The target, UPF0179 protein Msm_0285 from Methanobrevibacter smithii: MITLIGKDLAKKGNEFIFYGSVDECENCRFKASCVDSLEKNRKYKIIDVRDNEQKCPVHAENTVIPVEVDRSNITLLSSSKSIFEGSTFSYESADCDEECEYYDYCFPEGLVDGDKCIVLKNHGKHKGECKKGYKLNKLTLGFVI

The starting design, a 64-residue minibinder: MRRIYRVLRFLRKFFNVNQLFELGDNHFYILAHDKDGKLWLIEIRFSDDEEDDRPEIILKQLSQ

A model of the two together, with the target as the first chain:
């Protein structure tokens, strides 16, 4: 999918989490290709960068560049029973204490409840103890349309 | 907890965060509005020492 990223940040391999549009983009003629193409709270990776610059009041020097993005793969600690490569499941977060030392590894930003995930790699069982008693595996997830 | 998430949690007390960019393990940019609706670009850098969780934070106002 195509979006617009500030000139200084529009580099292949850069990743970002989109939380919402900025007010200055409401009247932009590229709004549909800039902000409407992205889903909130998802993580994206820049896979290609175009050279045509565009004026935007949001970014440094008011310049944006069209980029092609995909959903970033996400590596996490998962209690899902779907643990084999090629398996699919819907992501569901659990009710855990934010003080847990593994909290950010179990509930990384960049995906939301209901996202349809595919297991790209199973790195094995998590060695640390889960205070809630979950059986955790370290997985790298991709996302299906 | 990743150092950036602790900083992000702190920044959300003062800003509505719109985007978080990762340029590497120690270098981030945040696009955010303050409570007055002003738009900011926030650069965050950490040292290479993972035990040093103190960020360098640079704010640049992008809008009025």
């Amino acid at each position: 999918m195509i979006t617009l990223i500030g000139k200084d940040l529009a580099k292949k391999g850069n990743e970002f989490i989109f939380y919402g549009s900025v007010d200055e983009c409401e009247n932009c003629r590229f709004k549909a290709s800039c902000v409407d193409s992205l889903e909130k709270n998802r993580k994206y990776k820049i896979i290609d960068v175009r050279d045509n610059e565009q004026k935007c009041p949001v970014h440094a020097e008011n310049t944006v560049i069209p980029v092609e993005v995909d959903r970033s793969n996400i590596t996490l600690l998962s209690s899902s029973k779907s643990i084999f490569e090629g398996s699919t499941f819907s992501y569901e977060s659990a009710d855990c204490d934010e003080e847990c030392e593994y909290y950010d590894y179990c509930f990384p930003e960049g995906l939301v409840d209901g996202d349809k995930c595919i297991v790209l790699k199973n790195h094995g069982k998590h060695k640390g103890e889960c205070k809630k008693g979950y059986k955790l595996n370290k997985l790298t997830l991709g996302f299906v349309i | 907890m990743r150092r950036i998430y602790r900083v992000l949690r702190f920044l959300r007390k003062f800003f509505n965060v719109n985007q978080l960019f990762e340029l590497g393990d120690n270098h981030f940019y945040i696009l955010a509005h303050d409570k007055d609706g002003k738009l900011w670009l926030i650069e965050i850098r950490f040292s290479d020492d993972e035990e040093d969780d103190r960020p360098e934070i640079i704010l640049k106002q992008l809008s009025q």

The site centres on target residues E15 to G20, which pair backbone to backbone with the binder's first strand. Nearby lie the target's nonpolar I5, L9, V22 and V58, while its acidic D104 and E109 face the binder's first helix. All structures and binding outcomes here are computed, not measured in the lab. Each trial makes one swap in the baseline, the best design so far.

Q: Would the N18K variant bind the target better or worse than the starting design?

A: Better, by prediction, so it becomes the baseline. In the first strand, lysine keeps asparagine's backbone hydrogen bonds with target Y19 and G20 and its contact with V22, but drops a bond to the S21 backbone. Binder H33 also gains a hydrogen bond to target D23. That bond may help, as may lysine's longer nonpolar stem.

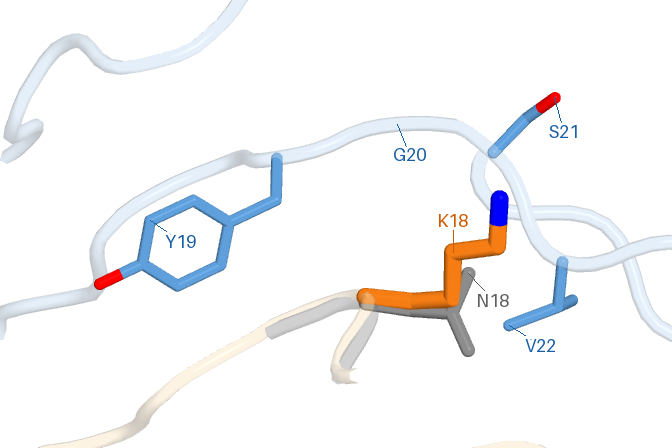
N18K, with the old side chain in gray, the new one in orange, and target Y19, G20, S21 and V22 in blue. These views use one predicted model apiece and draw its polar contacts as dashes; only those that persist from model to model count as bonds in the text.

Q: Does H33Y compromise binding relative to the baseline?

A: No, predicted binding roughly matches it, and the baseline stands. At this second-strand position, both rings rest against target V22 and hydrogen-bond to E24 and the D23 backbone, which may explain the tie.

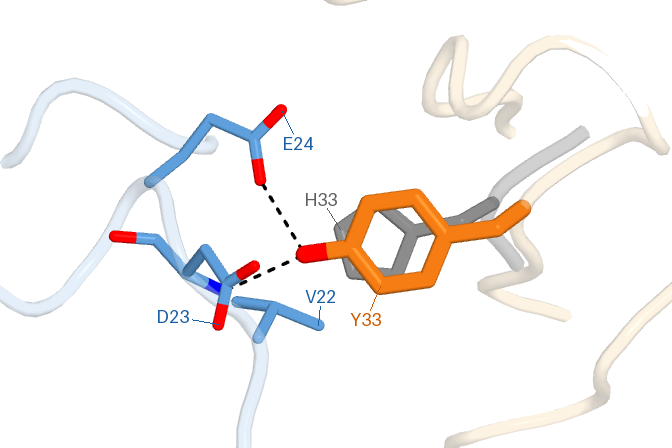
H33Y beside target V22, D23 and E24.

Q: How does the H33R variant bind compared with the baseline?

A: It is predicted to bind slightly more weakly, so histidine stays. Arginine forms a salt bridge with target E24 but gives up the ring's contacts with V22 and D23. The charge pair apparently falls just short of replacing that close fit.

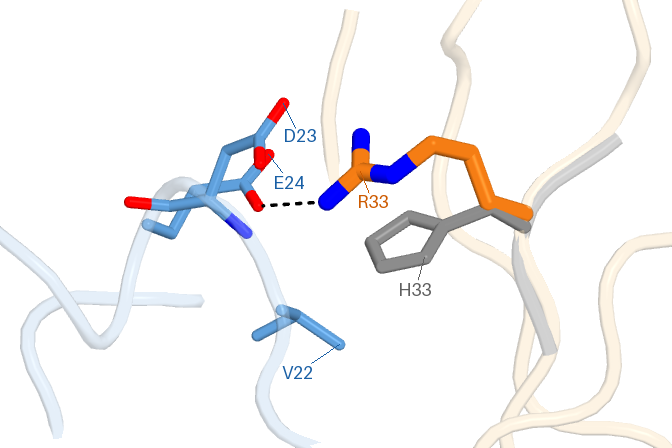
H33R near target V22, D23 and E24.

Q: Does R2T reduce how well the binder holds onto the target?

A: No, the modelled hold becomes slightly firmer, and the swap is kept. In the baseline, this arginine at the start of the first helix has no settled partner, whereas threonine sits against target D104 and Y105. Binder L8 and L20 also pick up contacts, so the gain may reflect closer packing overall.

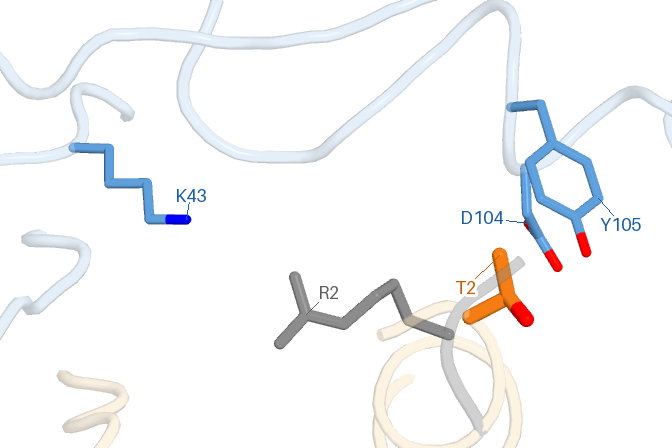
R2T with target K43, D104 and Y105.

Q: With T2 in the binder, how would you describe the impact of H33Y?

A: Negative, the prediction suggests, and the swap is dropped. Tyrosine retains the contact with target V22 and the bond to the D23 backbone, and adds a bond to E24. However, binder L39 loses touch with target V22 and E24, perhaps because the larger ring displaces it.

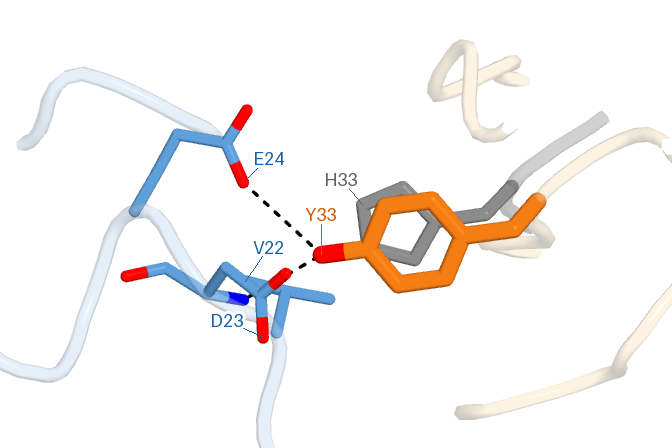
H33Y against target V22, D23 and E24.

Q: How would S63N change the interaction with the target?

A: It is expected to change little, so the baseline keeps serine. In this loop at the binder's tail, either small polar side chain donates a hydrogen bond to target E24, and they appear interchangeable.

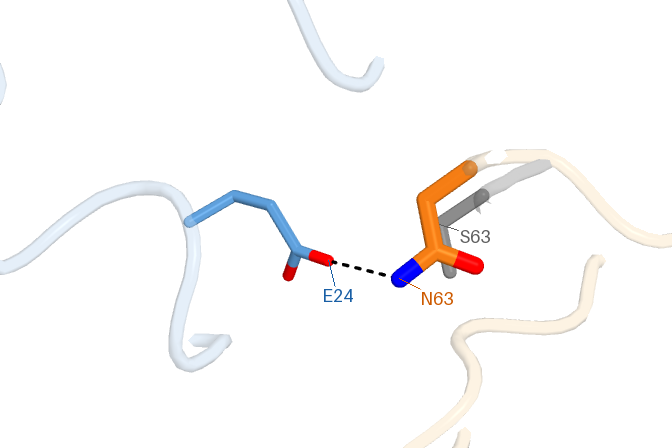
S63N next to target E24.

Q: Would the R12H variant bind better or worse than the baseline?

A: Worse, as modelled, and arginine remains. From the first helix, it forms a salt bridge with target E109, while histidine only grazes target Y19. Shorter and mostly uncharged, histidine probably lacks both the reach and the charge for that pairing.

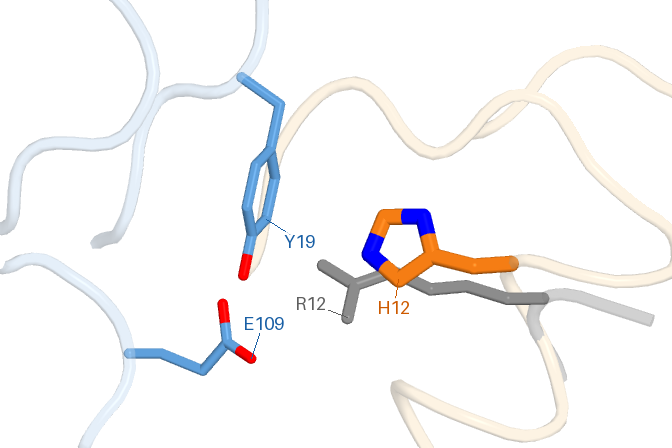
R12H with target Y19 and E109.

Q: Does H33R compromise binding now that the baseline carries T2?

A: No, the computed result is about level, and the baseline is unchanged. Arginine again trades contacts with target V22 and D23 for a salt bridge to E24. Pairing opposite charges does not necessarily bring a net gain when other contacts are given up.

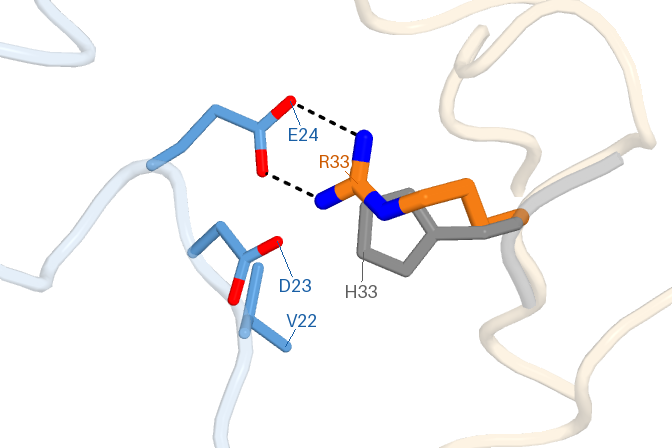
H33R alongside target V22, D23 and E24.

Q: How does the Y5I variant bind compared with the baseline?

A: It is predicted to bind about as well, and is not adopted. Tyrosine, in the first helix, lies against target D104, P108 and E109 and hydrogen-bonds to the E109 backbone. Isoleucine keeps only the packing against E109, which suggests that the ring and its hydrogen bond are dispensable here.

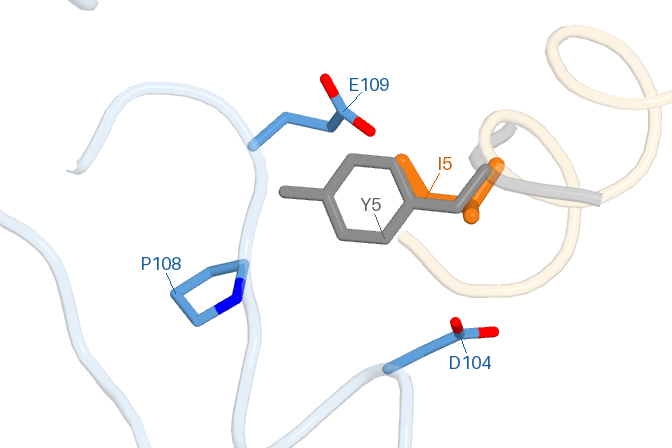
Y5I facing target D104, P108 and E109.

Q: Does K18F loosen the binder's hold on the target?

A: No, the predicted hold becomes firmer, and this variant is the new baseline. Phenylalanine keeps the backbone pairing with target Y19 and the contact with V22, loses those with G20, and reaches V58. An aromatic ring plausibly suits these two nonpolar valines better than a side chain with a charged tip.

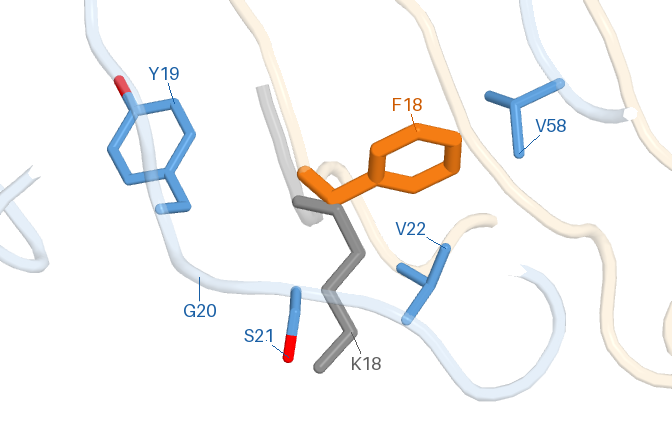
K18F among target Y19, G20, S21, V22 and V58.

Q: How would you describe the impact of Y5V on binding?

A: Negative, according to the prediction, so tyrosine stays. Valine touches target D104 but loses P108 and E109. Isoleucine, one carbon larger, still reaches E109 and is tolerated, so reach may be what matters, although the two swaps are made in different baselines.

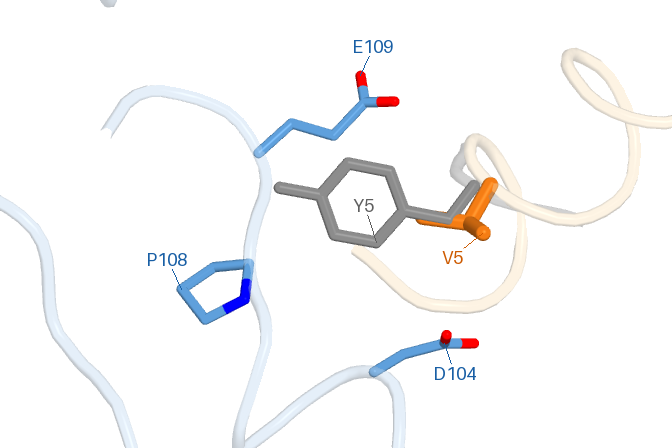
Y5V facing target D104, P108 and E109.

Q: With F18 in the binder, how would H33Y change the interaction?

A: It is predicted to weaken it greatly, and histidine is retained. Both rings touch target V22 and hydrogen-bond to E24, though tyrosine no longer packs against E24. Binder F18 also acquires contacts with the target's F18, G20 and S21, hinting at a rearrangement, but the contacts do not explain so large a drop.

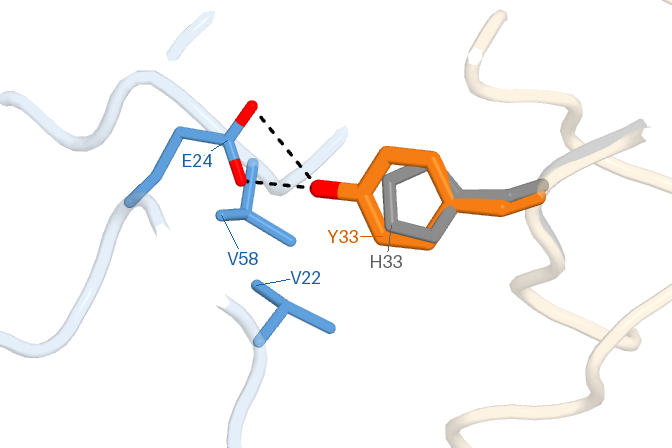
H33Y with target V22, E24 and V58.

Q: Would the F21G variant bind better or worse than the baseline?

A: Far worse, by prediction, and the swap is discarded. This first-strand phenylalanine nestles among target I5, L9, F16 and H59, while glycine merely brushes E15 and F16. Removing the ring probably empties a largely nonpolar pocket, and glycine's flexibility may also unsettle the strand.

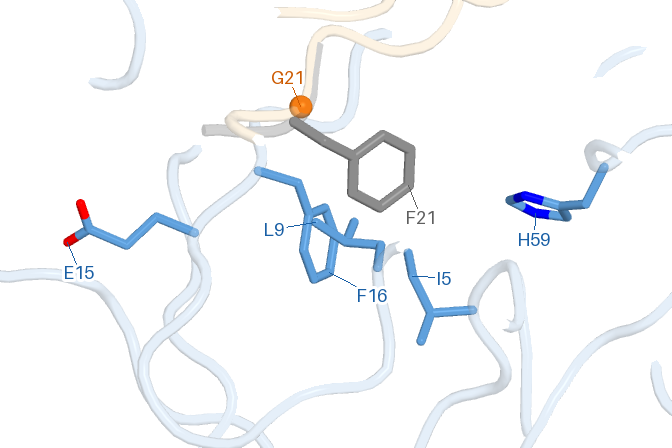
F21G amid target I5, L9, E15, F16 and H59.

Q: Does T2Y compromise binding relative to the baseline?

A: No, modelled binding is much the same, and threonine stays. Tyrosine meets the same target residues, D104 and Y105, so its extra bulk seems to add nothing.

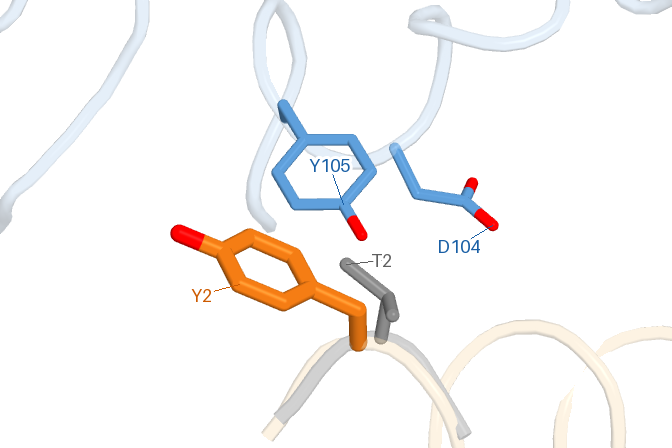
T2Y beside target D104 and Y105.

The best design carries R2T and N18F, the latter by way of lysine, and is predicted to bind far better than the start: MTRIYRVLRFLRKFFNVFQLFELGDNHFYILAHDKDGKLWLIEIRFSDDEEDDRPEIILKQLSQ

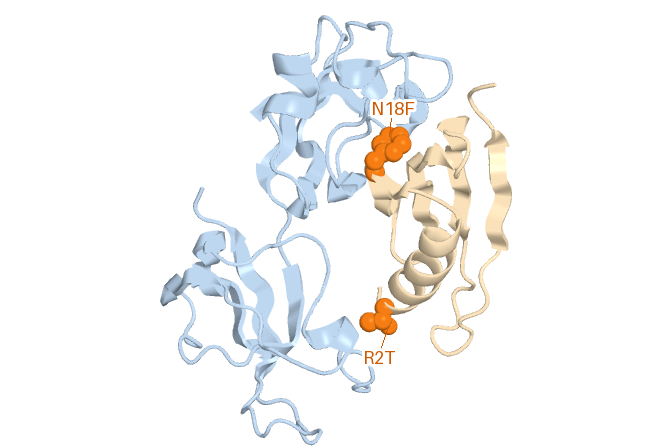
The final complex, with the target in pale blue, the binder in pale orange, and side chains that differ from the start as orange spheres.

The predictions favor a binder whose first strand pairs with the backbone of target E15, I17 and Y19 and carries large nonpolar side chains: phenylalanine at position 18 against target V22 and V58, and another at 21 among target I5, L9, F16 and H59. On the binder's helix, they favor arginine at 12 to pair with target E109, a side chain at 5 long enough to reach that same glutamate, and, mildly, an uncharged threonine or tyrosine at 2 against target D104 and Y105. Near target E24, histidine suits binder position 33, while 63 accepts serine or asparagine.

In the binder, the predictions argue against glycine at 21, histidine at 12 and valine at 5. At 33, arginine offers no gain, and tyrosine goes from harmless to very costly as the design changes, so it is best avoided, especially alongside the binder's F18.